# Mutating a minibinder against flavodoxin

The target was flavodoxin from Eubacteriales.

Target sequence: MKDLVVYYSLEGNTRQAAERIAERLHADILQLQTVKEILKSKMKFFIGGMQATFGVCAKLKPLALNPEQYDRIILGTPVWAGKATPAVNAFLKKFNVKNKVTALFTLSGGGDNDKCVRYLKKKLAHLRTTVALADRNHPDASENERKLNGFVEELINGQ

Starting binder sequence: SELKALEAKNMKEAGRLSGEMVRLKDELEDKPAWPKVKETMQEALANSPDELLGDIDPENMTEEDMVELLRRIIQALKDIIAYLKEVKAAEEAQ

A model of the two together, with the target as the first chain:
């Protein structure tokens, strides 16, 4: 099985989780980058939140890997306005990868992703395994390692 | 400082308006008008980082630039909310 971890990260929370997951799975890793990665995190949150609310797709820089060559994609995103990010929206729209996305990990202030999962399941017929992690400055972040370990164990054992 | 206090005030207002925008979106997303609303908003917001920044240099923002950018964000949120309220009123009139 050829695994790819695909993620977008603004403040490094999602990157840190993605790197841990990719290491544990021995997976390749692909960072989604937009052409305008220039705003401070607070301002990007509001502007990105407006875009995320209506499902706007960001303009992506060229991908370093071809995601269509992988068997399983593990998708990572911060939660903005209860949804995925414009970068993730663009990834799912532009590439023929939806059927390969079987897992999702999210980063949010309080570690909730129920609404985000509901929206994504409308597009991702094979999404089975999800985990909601908290940003590192939130008290609930103390549970991140346990949750991440359970997520990875499920992916290793899952067929 | 007065700029930091104004920034904090604008941050709080932007947060409040963002919540209202999401609540209105949630009310409308199952309505017949929603596909057109989504398309309209996607077109309007496609270039919003560049449009909101204008001449502000995002790599060298002053505190005054941050306050001004927040004011622009607040106005954009108000415009979105006004539009969604108009759509809601039109849906209820049917």
């Amino acid at each position: 099985m050829k695994d790819l971890v695909v993620y977008y990260s603004l403040e490094g929370n999602t990157r840190q989780a993605a790197e841990r997951i990719a290491e544990r799975l021995h997976a390749d890793i692909l960072q989604l980058q937009t052409v305008k990665e220039i705003l401070k995190s607070k301002m990007k949150f509001f502007i990105g939140g407006m875009q995320a609310t209506f499902g706007v797709c960001a303009k992506l820089k060229p991908l370093a890997l071809n995601p269509e060559q992988y068997d399983r994609i593990i998708l990572g995103t911060p939660v903005w306005a209860g949804k995925a990010t414009p970068a993730v929206n663009a990834f799912l729209k532009k590439f023929n990868v939806k059927n390969k996305v079987t897992a999702l990990f999210t980063l949010s202030g309080g570690g909730d992703n129920d609404k985000c999962v509901r929206y994504l399941k409308k597009k991702l017929a094979h999404l089975r395994t999800t985990v909601a992690l908290a940003d590192r400055n939130h008290p609930d972040a103390s549970e991140n390692e346990r949750k991440l370990n359970g997520f990875v164990e499920e992916l290793i054992n899952g067929q | 400082s007065e700029l930091k206090a104004l920034e904090a005030k604008n941050m709080k207002e932007a947060g409040r308006l963002s919540g209202e925008m999401v609540r209105l979106k949630d009310e409308l997303e199952d309505k017949p008008a929603w596909p057109k609303v989504k398309e309209t908003m996607q077109e309007a917001l496609a270039n919003s980082p560049d449009e909101l920044l204008g001449d502000i240099d995002p790599e060298n923002m002053t505190e005054e630039d941050m306050v001004e950018l927040l004011r622009r964000i607040i106005q954009a949120l108000k415009d979105i909310i006004a539009y969604l309220k108009e759509v809601k009123a039109a849906e209820e009139a049917q």

Every structure and binding effect described here was predicted by computer, and none was measured.

## Mutant 1: Ser18Phe

Ser18, in the binder's first helix, only grazed the target's Phe46. With Ser18Phe, predicted binding improved, and this mutant became the parent.

The new ring lay against target Phe46, Gly49, Met50 and Ala81. Glycine leaves room on a helix surface, so a large hydrophobic side chain probably filled space that serine had left empty. Elsewhere, binder Asn47 and Ser48 gained hydrogen bonds to target Lys59 and Gln51, respectively.

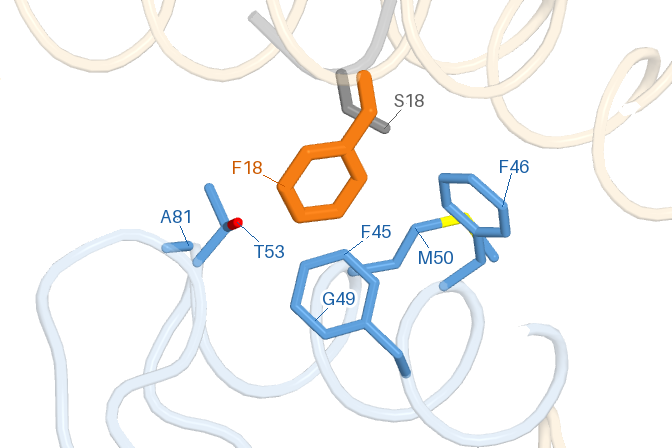
Ser18Phe, with the old side chain in gray, the new one in orange and target residues, including Phe46, Gly49, Met50 and Ala81, in blue. In every panel, a dashed line is a polar contact in that particular model; the text counts only contacts that most of the models share.

## Mutant 2: Leu45Gln + Glu59Lys

Leu45, in the second helix, packed against target Met50, Gln51 and Phe54, and its backbone hydrogen-bonded to Gln51. Glu59, in a binder loop, brushed target Leu39. Taken together, the two mutations appeared to disfavor binding in the prediction, so the parent stayed.

Gln45 made no lasting contact, Lys59 remained peripheral, and the hydrogen bonds from binder Asn47 and Ser48 disappeared. Lost leucine packing is the likelier cause, although this pair cannot separate the two effects.

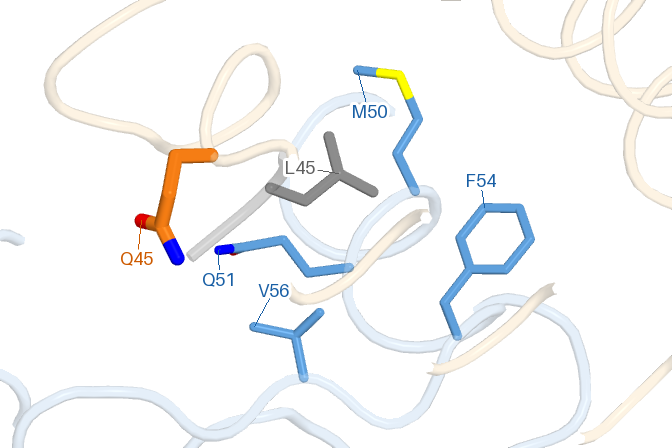
Leu45Gln beside target Met50, Gln51, Phe54 and Val56.

## Mutant 3: Leu45Glu

This time Leu45, with its contacts to target Met50, Gln51 and Phe54, was changed alone. After Leu45Glu, the binder was predicted to hold on far more loosely than the parent, and the mutation was dropped.

Glu45 found no stable partner, and binder Lys25, Asn47 and Ser48 all lost hydrogen bonds to the target. A carboxylate is costly to bury and presumably could not replace leucine on this largely nonpolar patch.

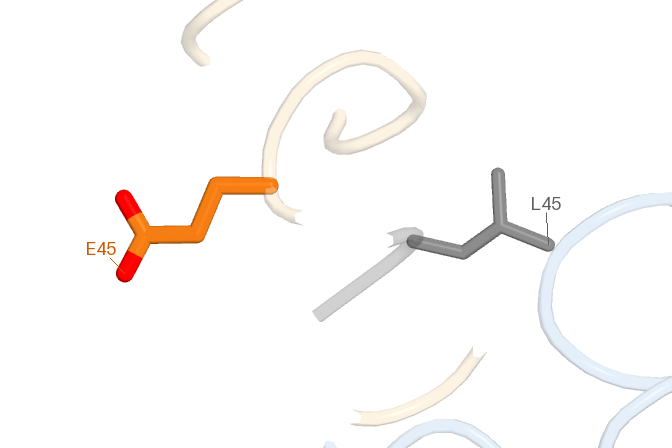
Leu45Glu, with the old binder overlaid on the new pose and no target residue near enough to draw.

## Mutant 4: Lys38Gln

Lys38, also in the second helix, made only glancing contact with target Phe54. Computed binding was better after Lys38Gln, which joined Ser18Phe in the parent.

Gln38 both packed against Phe54 and hydrogen-bonded to its backbone, as suits a neutral amide at the edge of a hydrophobic patch. Binder Lys25 lost its hydrogen bond to target Tyr119 but also stopped crowding the like-charged target Lys115, which may have helped.

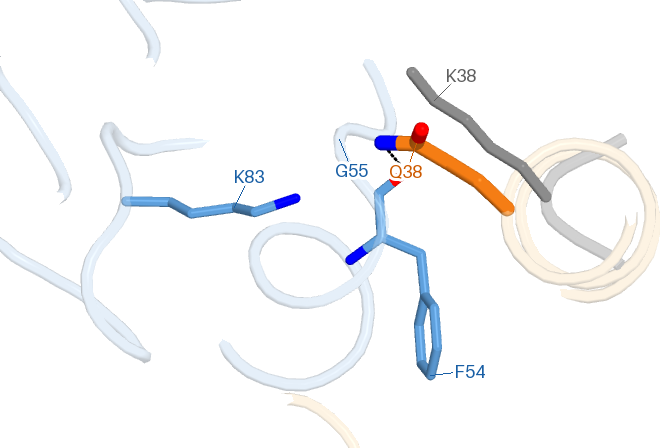
Lys38Gln near target Phe54, Gly55 and Lys83.

## Mutant 5: Asp50Ser

Asp50, in the second helix, formed a salt bridge with target Lys36. On its own, Asp50Ser looked roughly neutral for predicted binding, and it was not adopted.

Ser50 hardly reached Lys36. Salt bridges exposed to water often contribute little, which may be why this parent tolerated the loss.

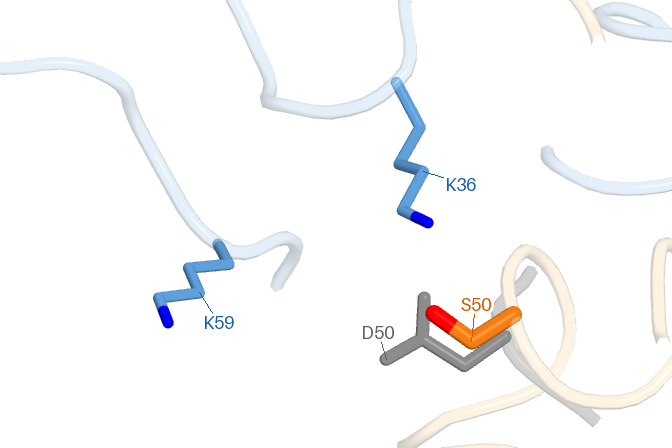
Asp50Ser with target Lys36 and Lys59.

## Mutant 6: Met21Phe

Met21, in the first helix, rested on target Met50 and Thr53. With Met21Phe, the modelled grip was much weaker than the parent's, so methionine stayed.

Phe21 kept both contacts and added target Phe54. However, binder Gln38 lost its hydrogen bond, Val22 came off target Ala81, and Ala76 came off target Met50. The rigid ring probably displaced its neighbors where flexible methionine had fitted among them.

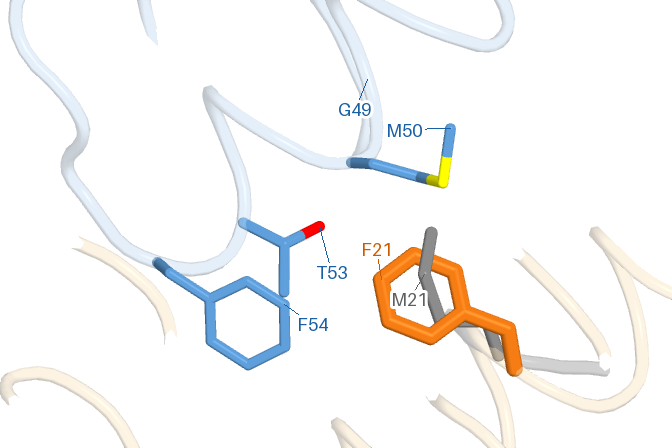
Met21Phe among target Gly49, Met50, Thr53 and Phe54.

## Mutant 7: Met41Ile + Ile73Leu

Met41, in the second helix, packed against target Phe54, while Ile73, in the third, touched target Phe46 and Ile47. Predicted binding fell sharply after the pair, and neither was kept.

Ile41 still met Phe54, but Leu73 retained only Phe46. Contacts in the first helix also shifted, with binder Val22 and Lys25 both losing target Ala81. Changed side-chain branching may have disturbed the fit, though neither mutation can be singled out.

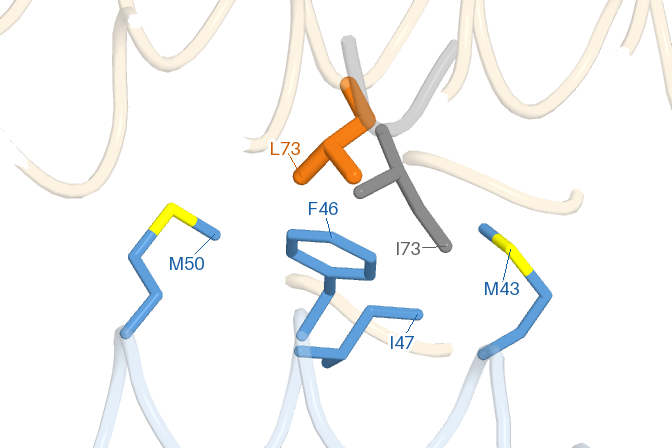
Ile73Leu facing target Met43, Phe46, Ile47 and Met50.

## Mutant 8: Leu45Tyr

Here an aromatic residue replaced the leucine nestled against target Met50, Gln51 and Phe54. By itself, Leu45Tyr appeared to disfavor computed binding strongly, and the parent was unchanged.

Tyr45 only skimmed Gln51, and binder Gln38 lost its hydrogen bond to the Phe54 backbone. The long, flat side chain apparently could not settle into the space leucine had occupied.

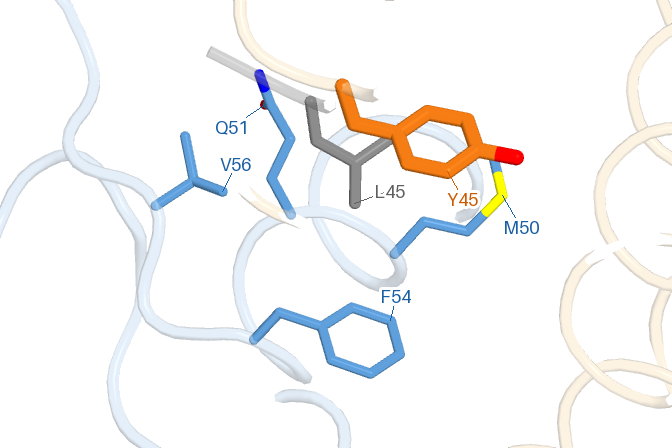
Leu45Tyr with target Met50, Gln51, Phe54 and Val56.

## Mutant 9: Leu45Ala

Leu45Ala trimmed the same side chain, which spanned target Met50, Gln51 and Phe54, to a methyl group. The binder was then expected to hold on much less tightly than the parent, and the mutation was discarded.

Ala45 had no persistent target contact, and new packing by binder Phe18 and Val37 did not compensate. Alanine is nonpolar and favors helices, so the likely problem was simply too little reach.

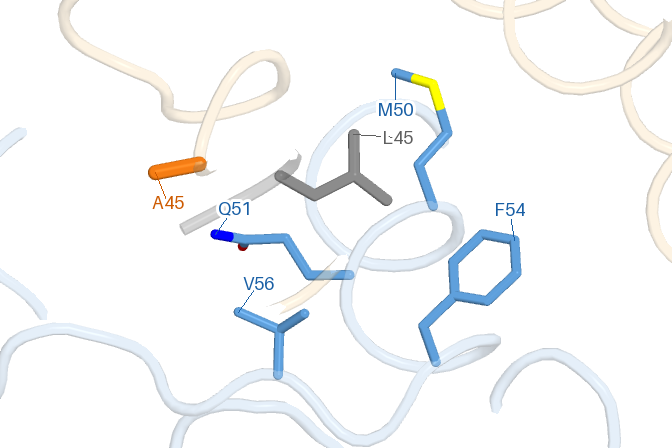
Leu45Ala opposite target Met50, Gln51, Phe54 and Val56.

## Mutant 10: Asp26Tyr

Asp26, in the first helix, made a salt bridge with target Lys115. Binding after Asp26Tyr was predicted to be greatly reduced, so aspartate remained.

Tyr26 packed against Lys115, with no other contact changes noted. That points to the lost charge pairing, which an uncharged ring apparently could not replace.

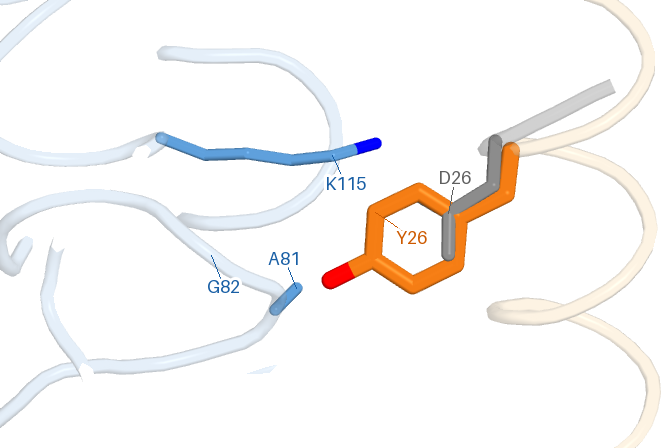
Asp26Tyr near target Ala81, Gly82 and Lys115.

## Mutant 11: Leu45Asn

Asparagine is branched much like Leu45, the residue lying on target Met50, Gln51 and Phe54, but it is polar. Taken alone, Leu45Asn was strongly unfavorable for modelled binding and was set aside.

Asn45 formed no steady contact. Binder Gln42 also lost its hydrogen bond to the Phe54 backbone, and Val22 and Lys25 left target Ala81. Together with the earlier substitutions, this suggested that the site needs both hydrophobicity and the right dimensions.

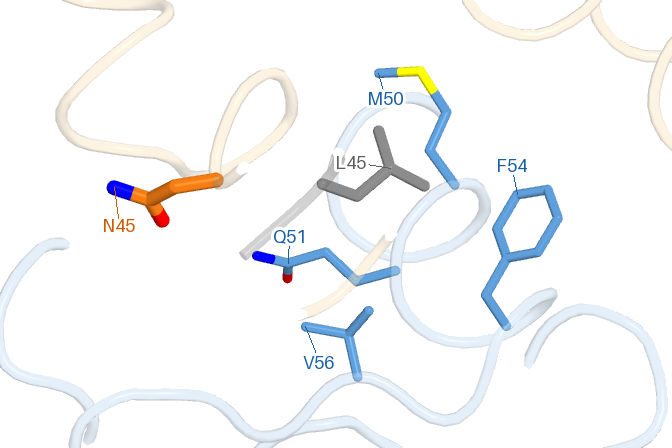
Leu45Asn alongside target Met50, Gln51, Phe54 and Val56.

## Mutant 12: Asp26Thr + Glu59Leu

Asp26 was paired with target Lys115, while Glu59 lightly touched target Leu39. After both mutations, the predicted hold was far looser than the parent's, and neither went forward.

Thr26 scarcely contacted Lys115, and Leu59 came no closer to packing on Leu39 than glutamate had. Losing the salt bridge would fit the Asp26Tyr result, although a cost from Glu59Leu cannot be excluded.

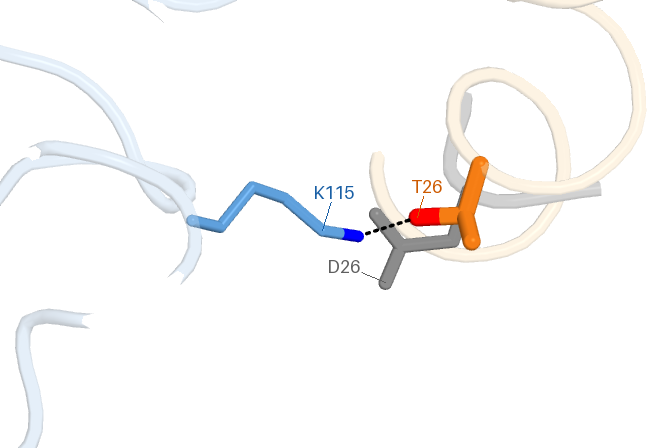
Asp26Thr next to target Lys115.

## Mutant 13: Met41Phe + Pro49Glu

In the second helix, Met41 lay against target Phe54 and Pro49 against target Ile47. Predicted binding improved after the pair, and both entered the parent.

Phe41 kept the Phe54 contact, now between two aromatic rings. Glu49 packed against target Lys36, Leu39 and Ile47 and formed a salt bridge with target Lys44. Binder Gln42 also gained a hydrogen bond to the target's Gly55 backbone. Glutamate plausibly suited this lysine-rich edge, but neither mutation was tested alone, so the credit belongs to the pair.

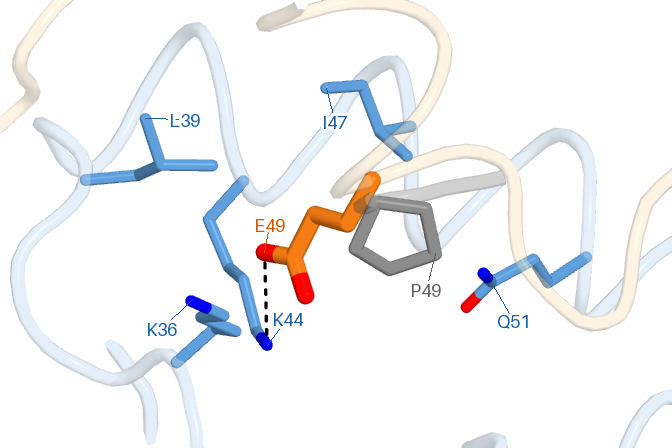
Pro49Glu amid target Lys36, Leu39, Lys44, Ile47 and Gln51.

## Mutant 14: Asp50Ser

Asp50 still formed its salt bridge with target Lys36, now with Glu49 beside it. In this background, Asp50Ser appeared to disfavor predicted binding, and it was left out.

Ser50 just brushed target Ile38. Farther away, binder Glu29 lost a salt bridge with target Lys115, and Gln42 traded hydrogen bonds to the target backbone at Phe54 and Gly55 for one at Cys57. Asp50 may have helped to set the pose of this parent, so its earlier neutral result did not transfer.

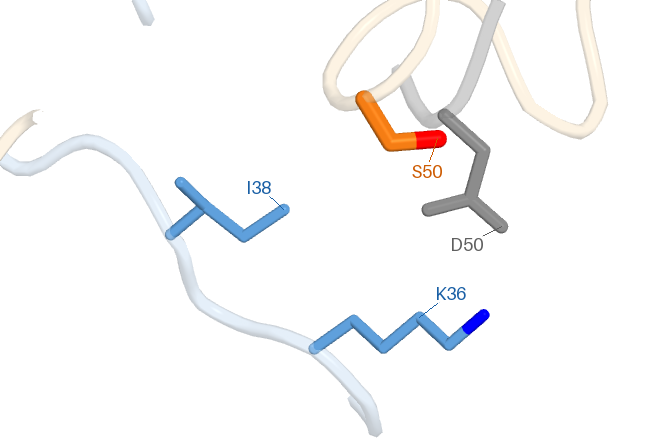
Asp50Ser near target Lys36 and Ile38.

## Mutant 15: Met11Phe

Met11, in the first helix, packed against target Lys42 and Phe46. After Met11Phe, the binder was computed to hold on more loosely than the parent, which was retained.

Phe11 touched the same two residues, so local contacts do not explain the decline. The distant Glu29 and Gln42 changes seen in the previous mutant recurred, perhaps because the larger ring nudged the whole binder.

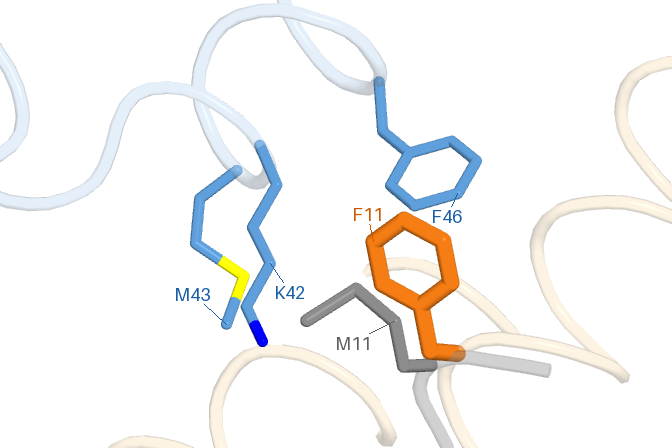
Met11Phe with target Lys42, Met43 and Phe46.

## Mutant 16: Asp26Trp

Tryptophan replaced the aspartate that paired with target Lys115. Modelled binding dropped steeply after Asp26Trp, and the mutation was rejected.

Trp26 lay against the lysine without a salt bridge. Binder Lys25 and Gln38 also lost their hydrogen bonds to the target backbone at Ala81 and Phe54, respectively. As with tyrosine, extra surface seemed a poor substitute for negative charge.

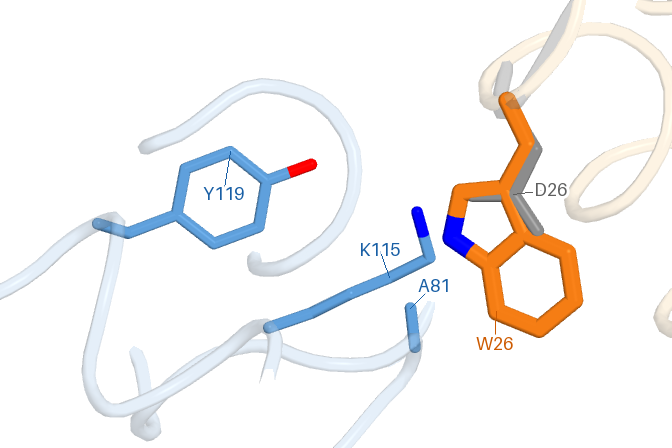
Asp26Trp beside target Ala81, Lys115 and Tyr119.

## The final design

The best design was mutant 13, carrying Ser18Phe + Lys38Gln + Met41Phe + Pro49Glu. It was predicted to bind far better than the starting binder, and its interface was modelled with confidence.

Final sequence: SELKALEAKNMKEAGRLFGEMVRLKDELEDKPAWPKVQETFQEALANSEDELLGDIDPENMTEEDMVELLRRIIQALKDIIAYLKEVKAAEEAQ

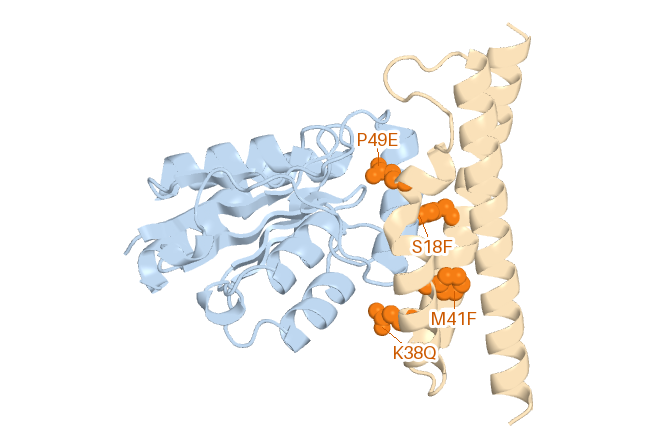
The final complex, with the target in pale blue, the binder in pale orange and the side chains that differ from the start as orange spheres.

## What this target wants from a binder

The predictions favored close-fitting hydrophobic coverage of target Met43, Phe46, Ile47, Met50 and Phe54. On the binder, that meant an aromatic ring at position 18, flexible methionines at 11 and 21, and leucine at 45, where smaller, larger, polar and charged replacements all fared worse. Phe41 joined Trp34 on target Phe54, though it was only tested together with Glu49. The third helix supplied further packing through Met66, Leu69, Leu70, Ile73, Ala76, Leu77, Ile80 and Leu84, most of which were never varied.

Around that core, the models favored neutral amides at binder positions 38 and 42, hydrogen-bonding to the target backbone at Phe54 and Gly55. Acidic side chains faced the target's lysines: Asp26 and Glu29 at Lys115, Glu49 at Lys44, and Asp50 at Lys36. Every mutant lacking Asp26 was predicted to bind far worse, whereas the value of Asp50 depended on the parent.

The predictions argued against replacing Leu45, removing the charge at 26, or combining Met41Ile with Ile73Leu. They also cautioned against adding bulk indiscriminately: phenylalanine helped at position 18, where serine had left room, but hurt at 11 and 21, where methionine already packed against the target.